# A helical minibinder against a fungal phenazine biosynthesis protein

The starting design is a 65-residue minibinder made of two helices joined by a short loop. How it sits on its target, a phenazine biosynthesis protein from leotiomyceta, is uncertain, because the model cannot place it reliably. All structures here are computed, not measured, as is every verdict on whether a mutation strengthens, weakens or preserves binding.

Target sequence: MGLELPFVTLDVFAKERFKGNPLAVVTIPKGTHPKPTSQQKQTIAREFNLSETVFVHEDPPGGDDDKGASHGQQHQQQQRHIEIFLPTQEVPFAGHPTIGTAVSLLPQGITTLITKAGPIALAQPAPGTVQAAIPHSVHLHQAQLRSLPSFSPGDLSAVPEIREAELGAPIFNIVDGLTFILVPLASLELLSQVTLSPFKFPLDRLIDAGFTHGFICRLYYVILEEGPGKVVLRSRMIEGTFEDPATGSASCALGSYLALHSGDKRDRTIQYEITQGVEMGRESNILVEVDLKNDVVDQVRLAGTATQVMHGFISL

Starting design: MEEELRELIRYYLEVFINNVKGFIEYVIDNGLGARRFSQALKNFIRNVEILAKAFEKELRKLLEP

A model of the two together, with the target as the first chain:
Amino acid sequence: MGLELPFVTLDVFAKERFKGNPLAVVTIPKGTHPKPTSQQKQTIAREFNLSETVFVHEDPPGGDDDKGASHGQQHQQQQRHIEIFLPTQEVPFAGHPTIGTAVSLLPQGITTLITKAGPIALAQPAPGTVQAAIPHSVHLHQAQLRSLPSFSPGDLSAVPEIREAELGAPIFNIVDGLTFILVPLASLELLSQVTLSPFKFPLDRLIDAGFTHGFICRLYYVILEEGPGKVVLRSRMIEGTFEDPATGSASCALGSYLALHSGDKRDRTIQYEITQGVEMGRESNILVEVDLKNDVVDQVRLAGTATQVMHGFISL
Amino acid sequence: MEEELRELIRYYLEVFINNVKGFIEYVIDNGLGARRFSQALKNFIRNVEILAKAFEKELRKLLEP
Repeated sequence: MGLELPFVTLDVFAKERFKGNPLAVVTIPKGTHPKPTSQQKQTIAREFNLSETVFVHEDPPGGDDDKGASHGQQHQQQQRHIEIFLPTQEVPFAGHPTIGTAVSLLPQGITTLITKAGPIALAQPAPGTVQAAIPHSVHLHQAQLRSLPSFSPGDLSAVPEIREAELGAPIFNIVDGLTFILVPLASLELLSQVTLSPFKFPLDRLIDAGFTHGFICRLYYVILEEGPGKVVLRSRMIEGTFEDPATGSASCALGSYLALHSGDKRDRTIQYEITQGVEMGRESNILVEVDLKNDVVDQVRLAGTATQVMHGFISL
Repeated sequence: MEEELRELIRYYLEVFINNVKGFIEYVIDNGLGARRFSQALKNFIRNVEILAKAFEKELRKLLEP
């Protein structure tokens, strides 16, 4: 009889089932021995075939060696180690998996997730809403798509107004190796005409020297309302020939960019309320909060809700 | 006018071909899991509809007196 691991699935950034961005959260119970291998976890993530699968360890770091210290550290009991897997590889951090996992763990009183990218402190600014500061090292690249010498048919939008916005869009990092082409559109009608594109971006021409050639996508957005301290937006995230229903990192990049380039350089906090995924039928509500201090991004906080959809057990 | 019409037709045919290739590459790279495939197919069909409307719009401009 093999190992059985409990799991839940959630739709992240949604208050309704069947909206938002799906996530699987698999628990590795206290005292599990032997623990699942990296290959077994990767196989489980491939079986779920969601954008990400998270493994939550109930044991503290160091495993079962700490049996005699069960009373010792209250802060350690409020922490969980997590591992985040794509169907194809493990990643050290991802936005919606962090929020979805945090929501699933609220009943257990967990206030910190320990990722391979480090600890993430969790806040609950409203019932059922989790907020986390995310890693950021923002950078605006010098090039734009207009800088490229030529395009193949289909690289850019067939809609002239969208194509012009694509050509002049800023190319912006939220962290090194995670880059978004932030395409502003004038209306929801234009946003509805956004299409998938097989364009393979030439990173050697688009990314400034000294930065990692990593992930790059287009995030299209419309500003619906702009006031002091709060901006309301609609967005779509196009990852080649795939559209992601809710992209926390892209939303954080957009908020950071808009905050830095708002023309108002005062120290302040700006809230970005971003609705993504509407056109694909998976409406998602993403909250981003950006602190500006001394003309730079001081903190970026990602927030949202999640709704549980399924629960069960994975047999190994 | 004739040359402009031919160039417009060639451009949109290449856009369509490149979109078909991109969809096929996506299916090959990501497998055929029913949920992800169904969503990718719906997105592709929507792209074709948008492309057809864009082409019609450009044709109307070219034929405008």

Mutations are named by binder position, and each design is built on the current lead and compared with it.

## The binder's helices and connecting loop

When Y26K is introduced into the starting design, predicted binding declines. An aromatic ring on helix 1 gives way to a flexible, positively charged chain. Neither version has a dependable placement, so the loss cannot be traced to a contact.

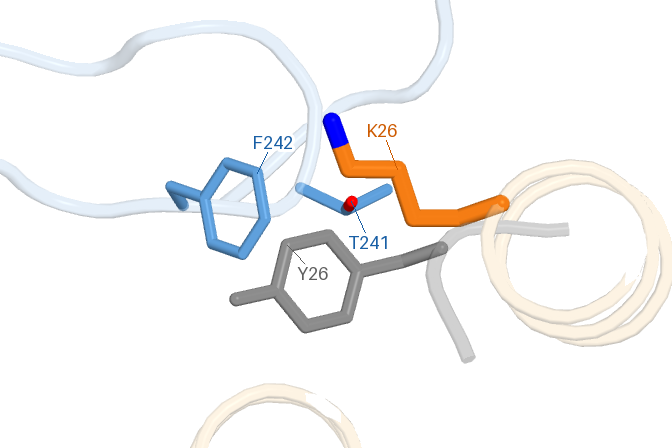
Y26K near target T241 and F242, with the old side chain in gray, the new one in orange and target residues in blue. Dashes in these pictures mark polar contacts in a single prediction; only those that persist from model to model count as bonds in the text.

Y11V+N47M pushes modelled binding downward. It trades a helix 1 tyrosine for a small branched side chain and a helix 2 amide for a longer, greasy one. The pose stays unresolved, and neither mutation can be blamed alone.

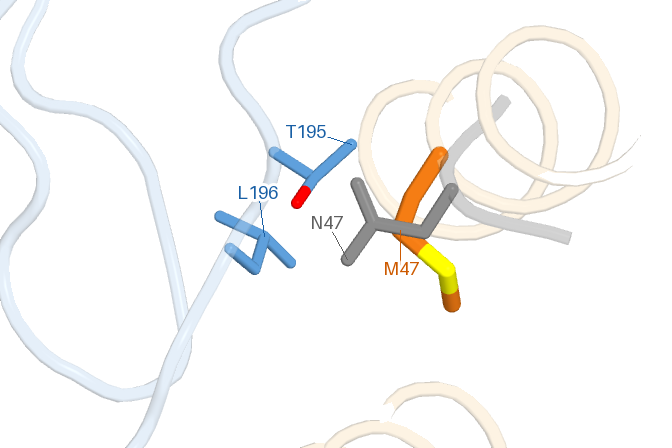
N47M with target T195 and L196.

Against this target, R36Q+I50S makes for a worse binder in the predictions. The loop loses a positive charge and helix 2 loses a hydrophobic side chain. Either could matter, but there is no trustworthy interface to inspect.

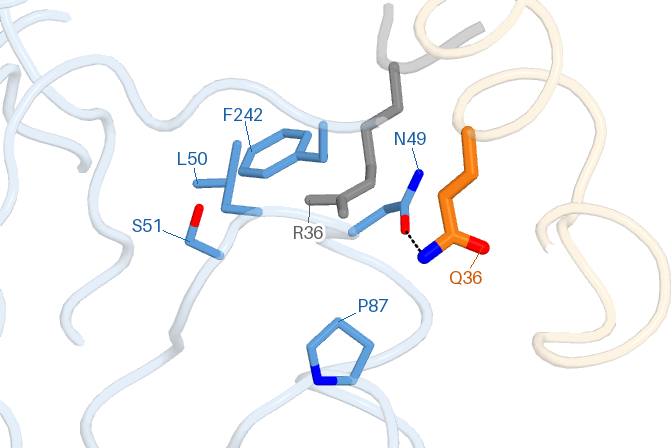
R36Q with target N49, L50, S51, P87 and F242.

K61G seems to leave predicted affinity intact. Removing this side chain near the end of helix 2 does nothing to settle the pose, and the mutation is not kept.

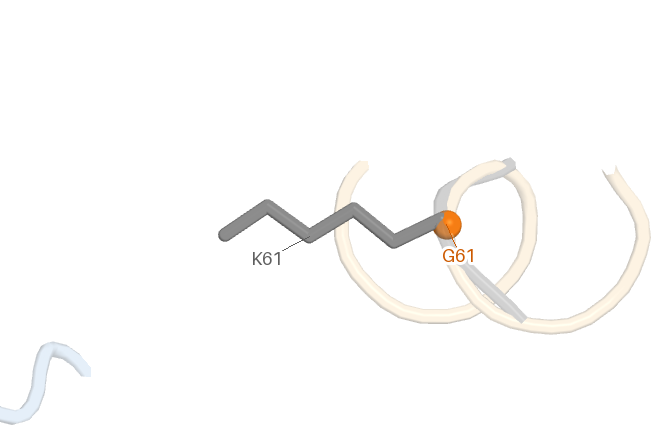
K61G, with the old binder laid onto the new pose and no target residue close enough to draw.

The design bearing R46A+K61M underperforms the current lead in the model. Two positive charges leave helix 2, and docking remains uncertain. The tolerance for glycine at 61 casts some suspicion on R46A, although methionine need not behave like glycine.

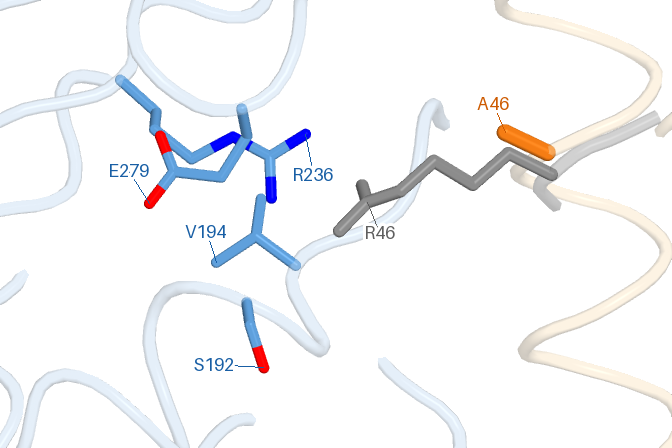
R46A with target S192, V194, R236 and E279.

With Y11H+R35S+Q39S, the binder may well bind less avidly, according to the prediction. Side chains shrink on helix 1, the loop and helix 2 together. No reliable pose emerges to say which loss matters.

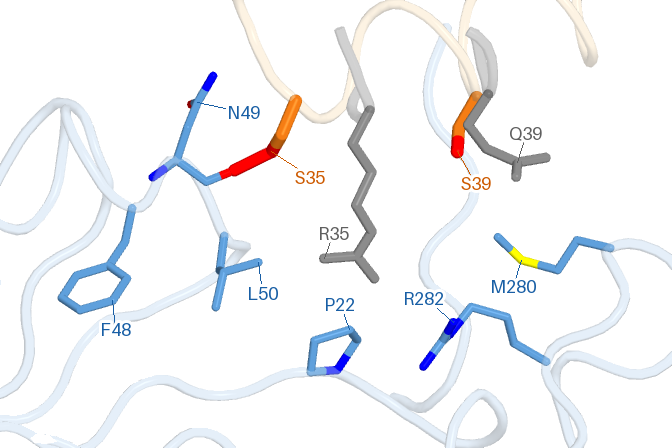
R35S and Q39S with target P22, F48, N49, L50, M280 and R282.

When N47V+E58M is introduced, computed binding declines. Both mutations replace polar residues on helix 2 with hydrophobic ones, yet the binder still finds no definite site. The starting design remains the current lead.

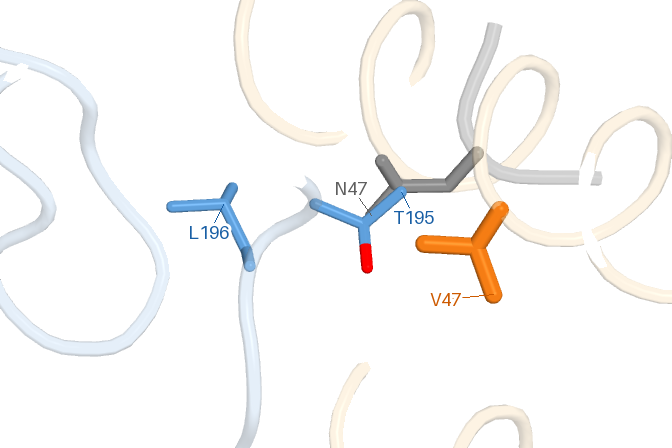
N47V with target T195 and L196.

## Helix 2 and its partners on helix 1

A54T pushes predicted binding upward. The binder now takes a defined position, with T54, late in helix 2, resting against target V159. Threonine's branched side chain reaches farther than alanine's and offers a methyl group to the valine, which plausibly helps seat the helix. This single mutation gives the new lead.

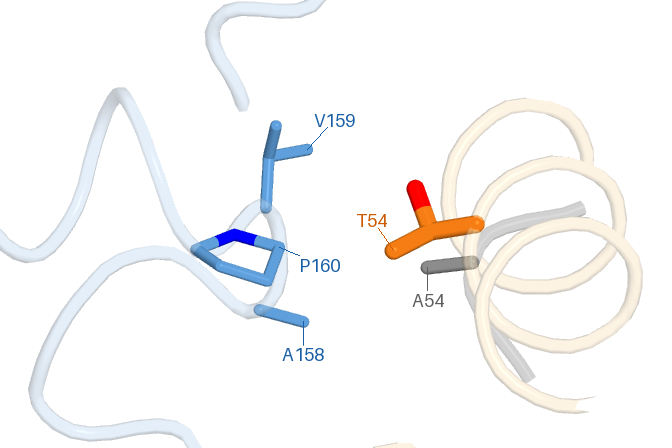
A54T with target A158, V159 and P160.

E25D+A40F+F55Y makes for a better binder in the model. Positions 25 on helix 1 and 55 on helix 2 have no lasting contact with the target before or after. A40, early in helix 2, has none either, but F40 lies against target T241 and F242. A large ring bridging to this loop is the likeliest source of the gain, although it is not tested alone. All three mutations are carried forward.

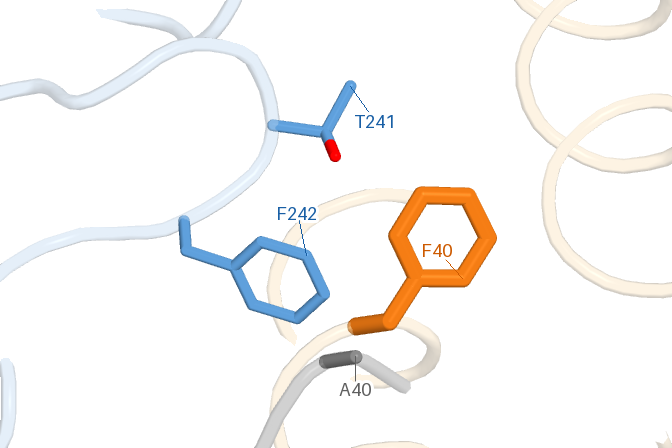
A40F with target T241 and F242.

N18S+Q39I seems to diminish predicted affinity sharply. In the current lead, N18 on helix 1 hydrogen-bonds to the backbone of target P153, while Q39 on helix 2 grazes target F242, E243 and M280. After the mutations, the binder loses its defined position. Serine may be too short for that hydrogen bond, and isoleucine may suit a partly polar site poorly. The pair is dropped.

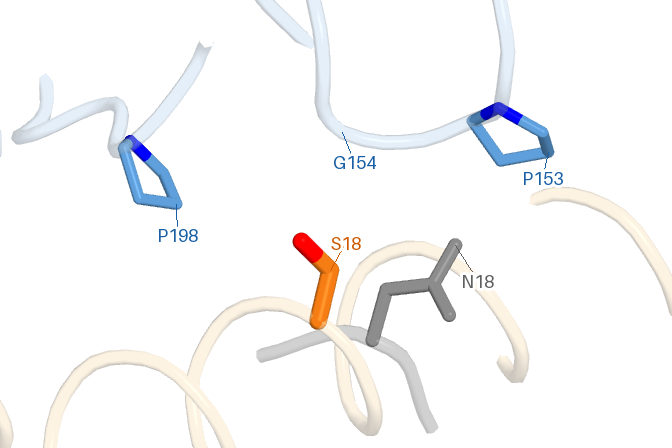
N18S with target P153, G154 and P198.

## The binder's loop and the residues around it

The design bearing R36K+R46E underperforms the current lead in predicted binding. In the loop, lysine leans on target F242 just as arginine does. On helix 2, R46 sits near the like charge of target R236, so reversing it looks attractive, but E46 finds no stable partner. The contacts do not clearly explain the decline. Arginine's reach and flat, hydrogen-bonding tip may be worth more than simple charge matching, and both arginines stay.

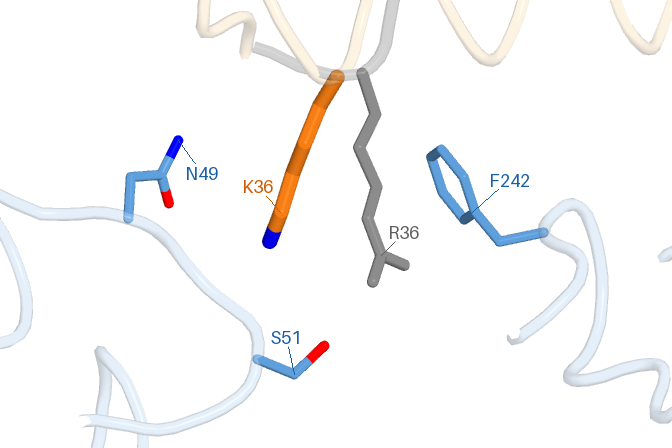
R36K with target N49, S51 and F242.

With G22M+N47A, the binder may well bind more avidly, going by the model. G22 on helix 1 offers the target nothing, whereas M22 stretches to target P198 and T241. On helix 2, A47 retains the contact with target T195 but gives up asparagine's hydrogen bond to the backbone of target L196. Nearby, binder F40 gains contact with L196, and binder Y26 shifts from target F242 to T241.

Methionine probably fills an empty space, and both new residues favor a helix more than those they replace, but their contributions cannot be separated. This design becomes the current lead.

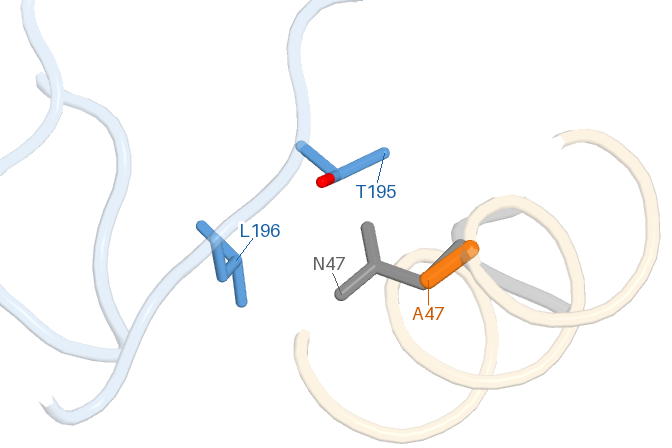
N47A with target T195 and L196.

When Q39E is introduced into the current lead, predicted binding holds steady. Q39 now sits against target F242, while glutamate only brushes F242, E243 and M280. Its similar shape may explain why it is tolerated, even beside the acidic E243. With no gain, glutamine stays.

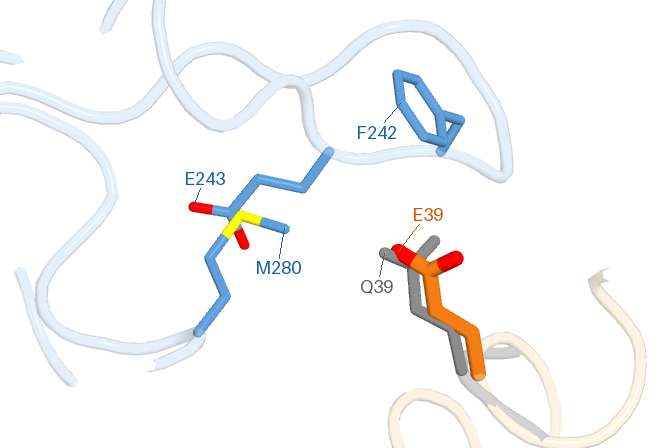
Q39E with target F242, E243 and M280.

## The binder surface facing target L196

F40D+N43D pushes computed binding steeply downward. Beforehand, F40 covers target L196 and T241, and N43, a turn farther along helix 2, also touches L196. With two aspartates, the binder can no longer be placed reliably. Losing the ring and pressing carboxylates against a leucine would both be costly, which probably accounts for the collapse. Neither is kept.

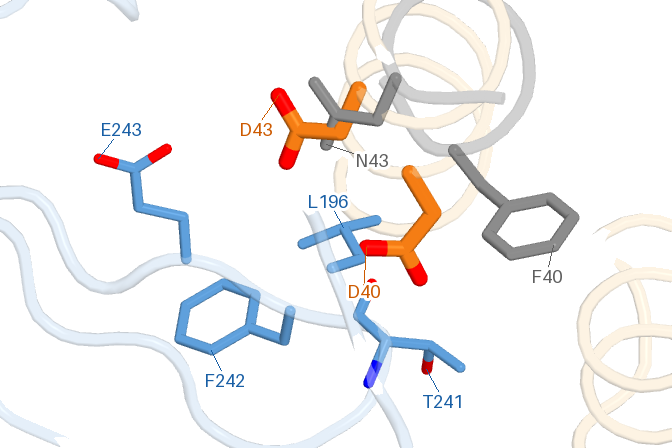
F40D and N43D with target L196, T241, F242 and E243.

Against the target, I9T+N43G makes for a better predicted binder. Position 9 on helix 1 has no persistent target contact with either side chain. G43 only skims target L196, where asparagine made fuller contact, but binder M22 now reaches that leucine. Meanwhile, binder N18 loses its hydrogen bond to target P153, so that bond is apparently dispensable in this setting.

Clearing the side chain at 43 may let L196 settle among the binder's hydrophobic residues, though I9T could contribute indirectly. Both mutations are kept.

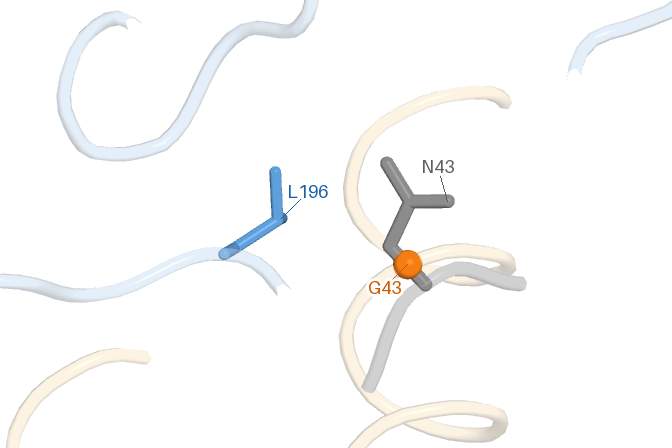
N43G with target L196.

## The assembled interface

The best design overall carries I9T+G22M+E25D+A40F+N43G+N47A+A54T+F55Y. Its predicted binding is far better than that of the starting design, and its interface is modelled with confidence.

Final design: MEEELRELTRYYLEVFINNVKMFIDYVIDNGLGARRFSQFLKGFIRAVEILAKTYEKELRKLLEP

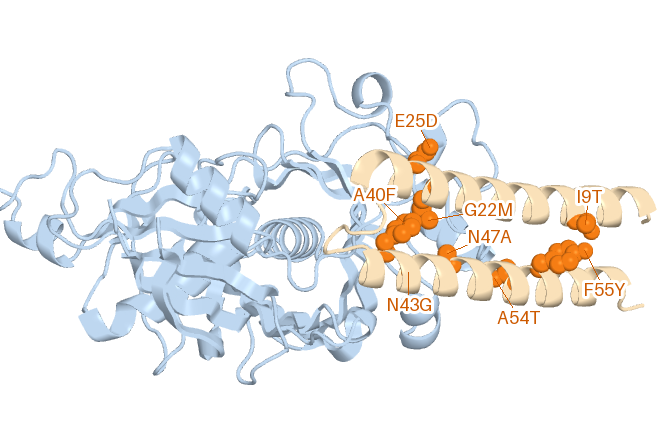
The whole final complex, with the target in pale blue, the binder in pale orange and side chains that differ from the start as orange spheres.

## What this target wants from a binder

The predictions favor hydrophobic cover for a site made mostly of target loops. At its center, binder M22 lies across target L196, S197, P198 and T241, and binder F40 meets L196 and T241. A long nonpolar side chain at 22 and an aromatic one at 40 appear to suit this patch. Beside them, the favored residues are small: glycine at 43 and alanine at 47, the latter against target T195. Each of these arrived with other mutations, so the evidence supports the arrangement more than any one residue.

Helix 1 supplies a second patch. Binder Y11, E14 and V15 gather on target P153, with V15 also touching G154, and binder Y12 rests on target A158 and hydrogen-bonds to its backbone. Along helix 2, binder I50 meets target Q193 and T195, and binder E58 meets target P160. Threonine at 54 is the only mutation shown to help on its own, although its contact with target V159 is not a steady feature of the final interface.

Elsewhere, the model favors long polar side chains that can hydrogen-bond. Binder R35 bonds to the backbone of target N49 and lies against N49 and L50, while binder R36 bonds to target S51 and leans on F242. Binder Q39 touches F242 and bonds to the backbone of target E243, and binder R46 bonds to the backbone of target S192.

The predictions argue most strongly against paired aspartates at 40 and 43, facing target L196, and against combining serine at 18 with isoleucine at 39. Lysine at 26 is also disfavored, and every design that replaces the arginine at 35, 36 or 46 fares worse, though always alongside other mutations.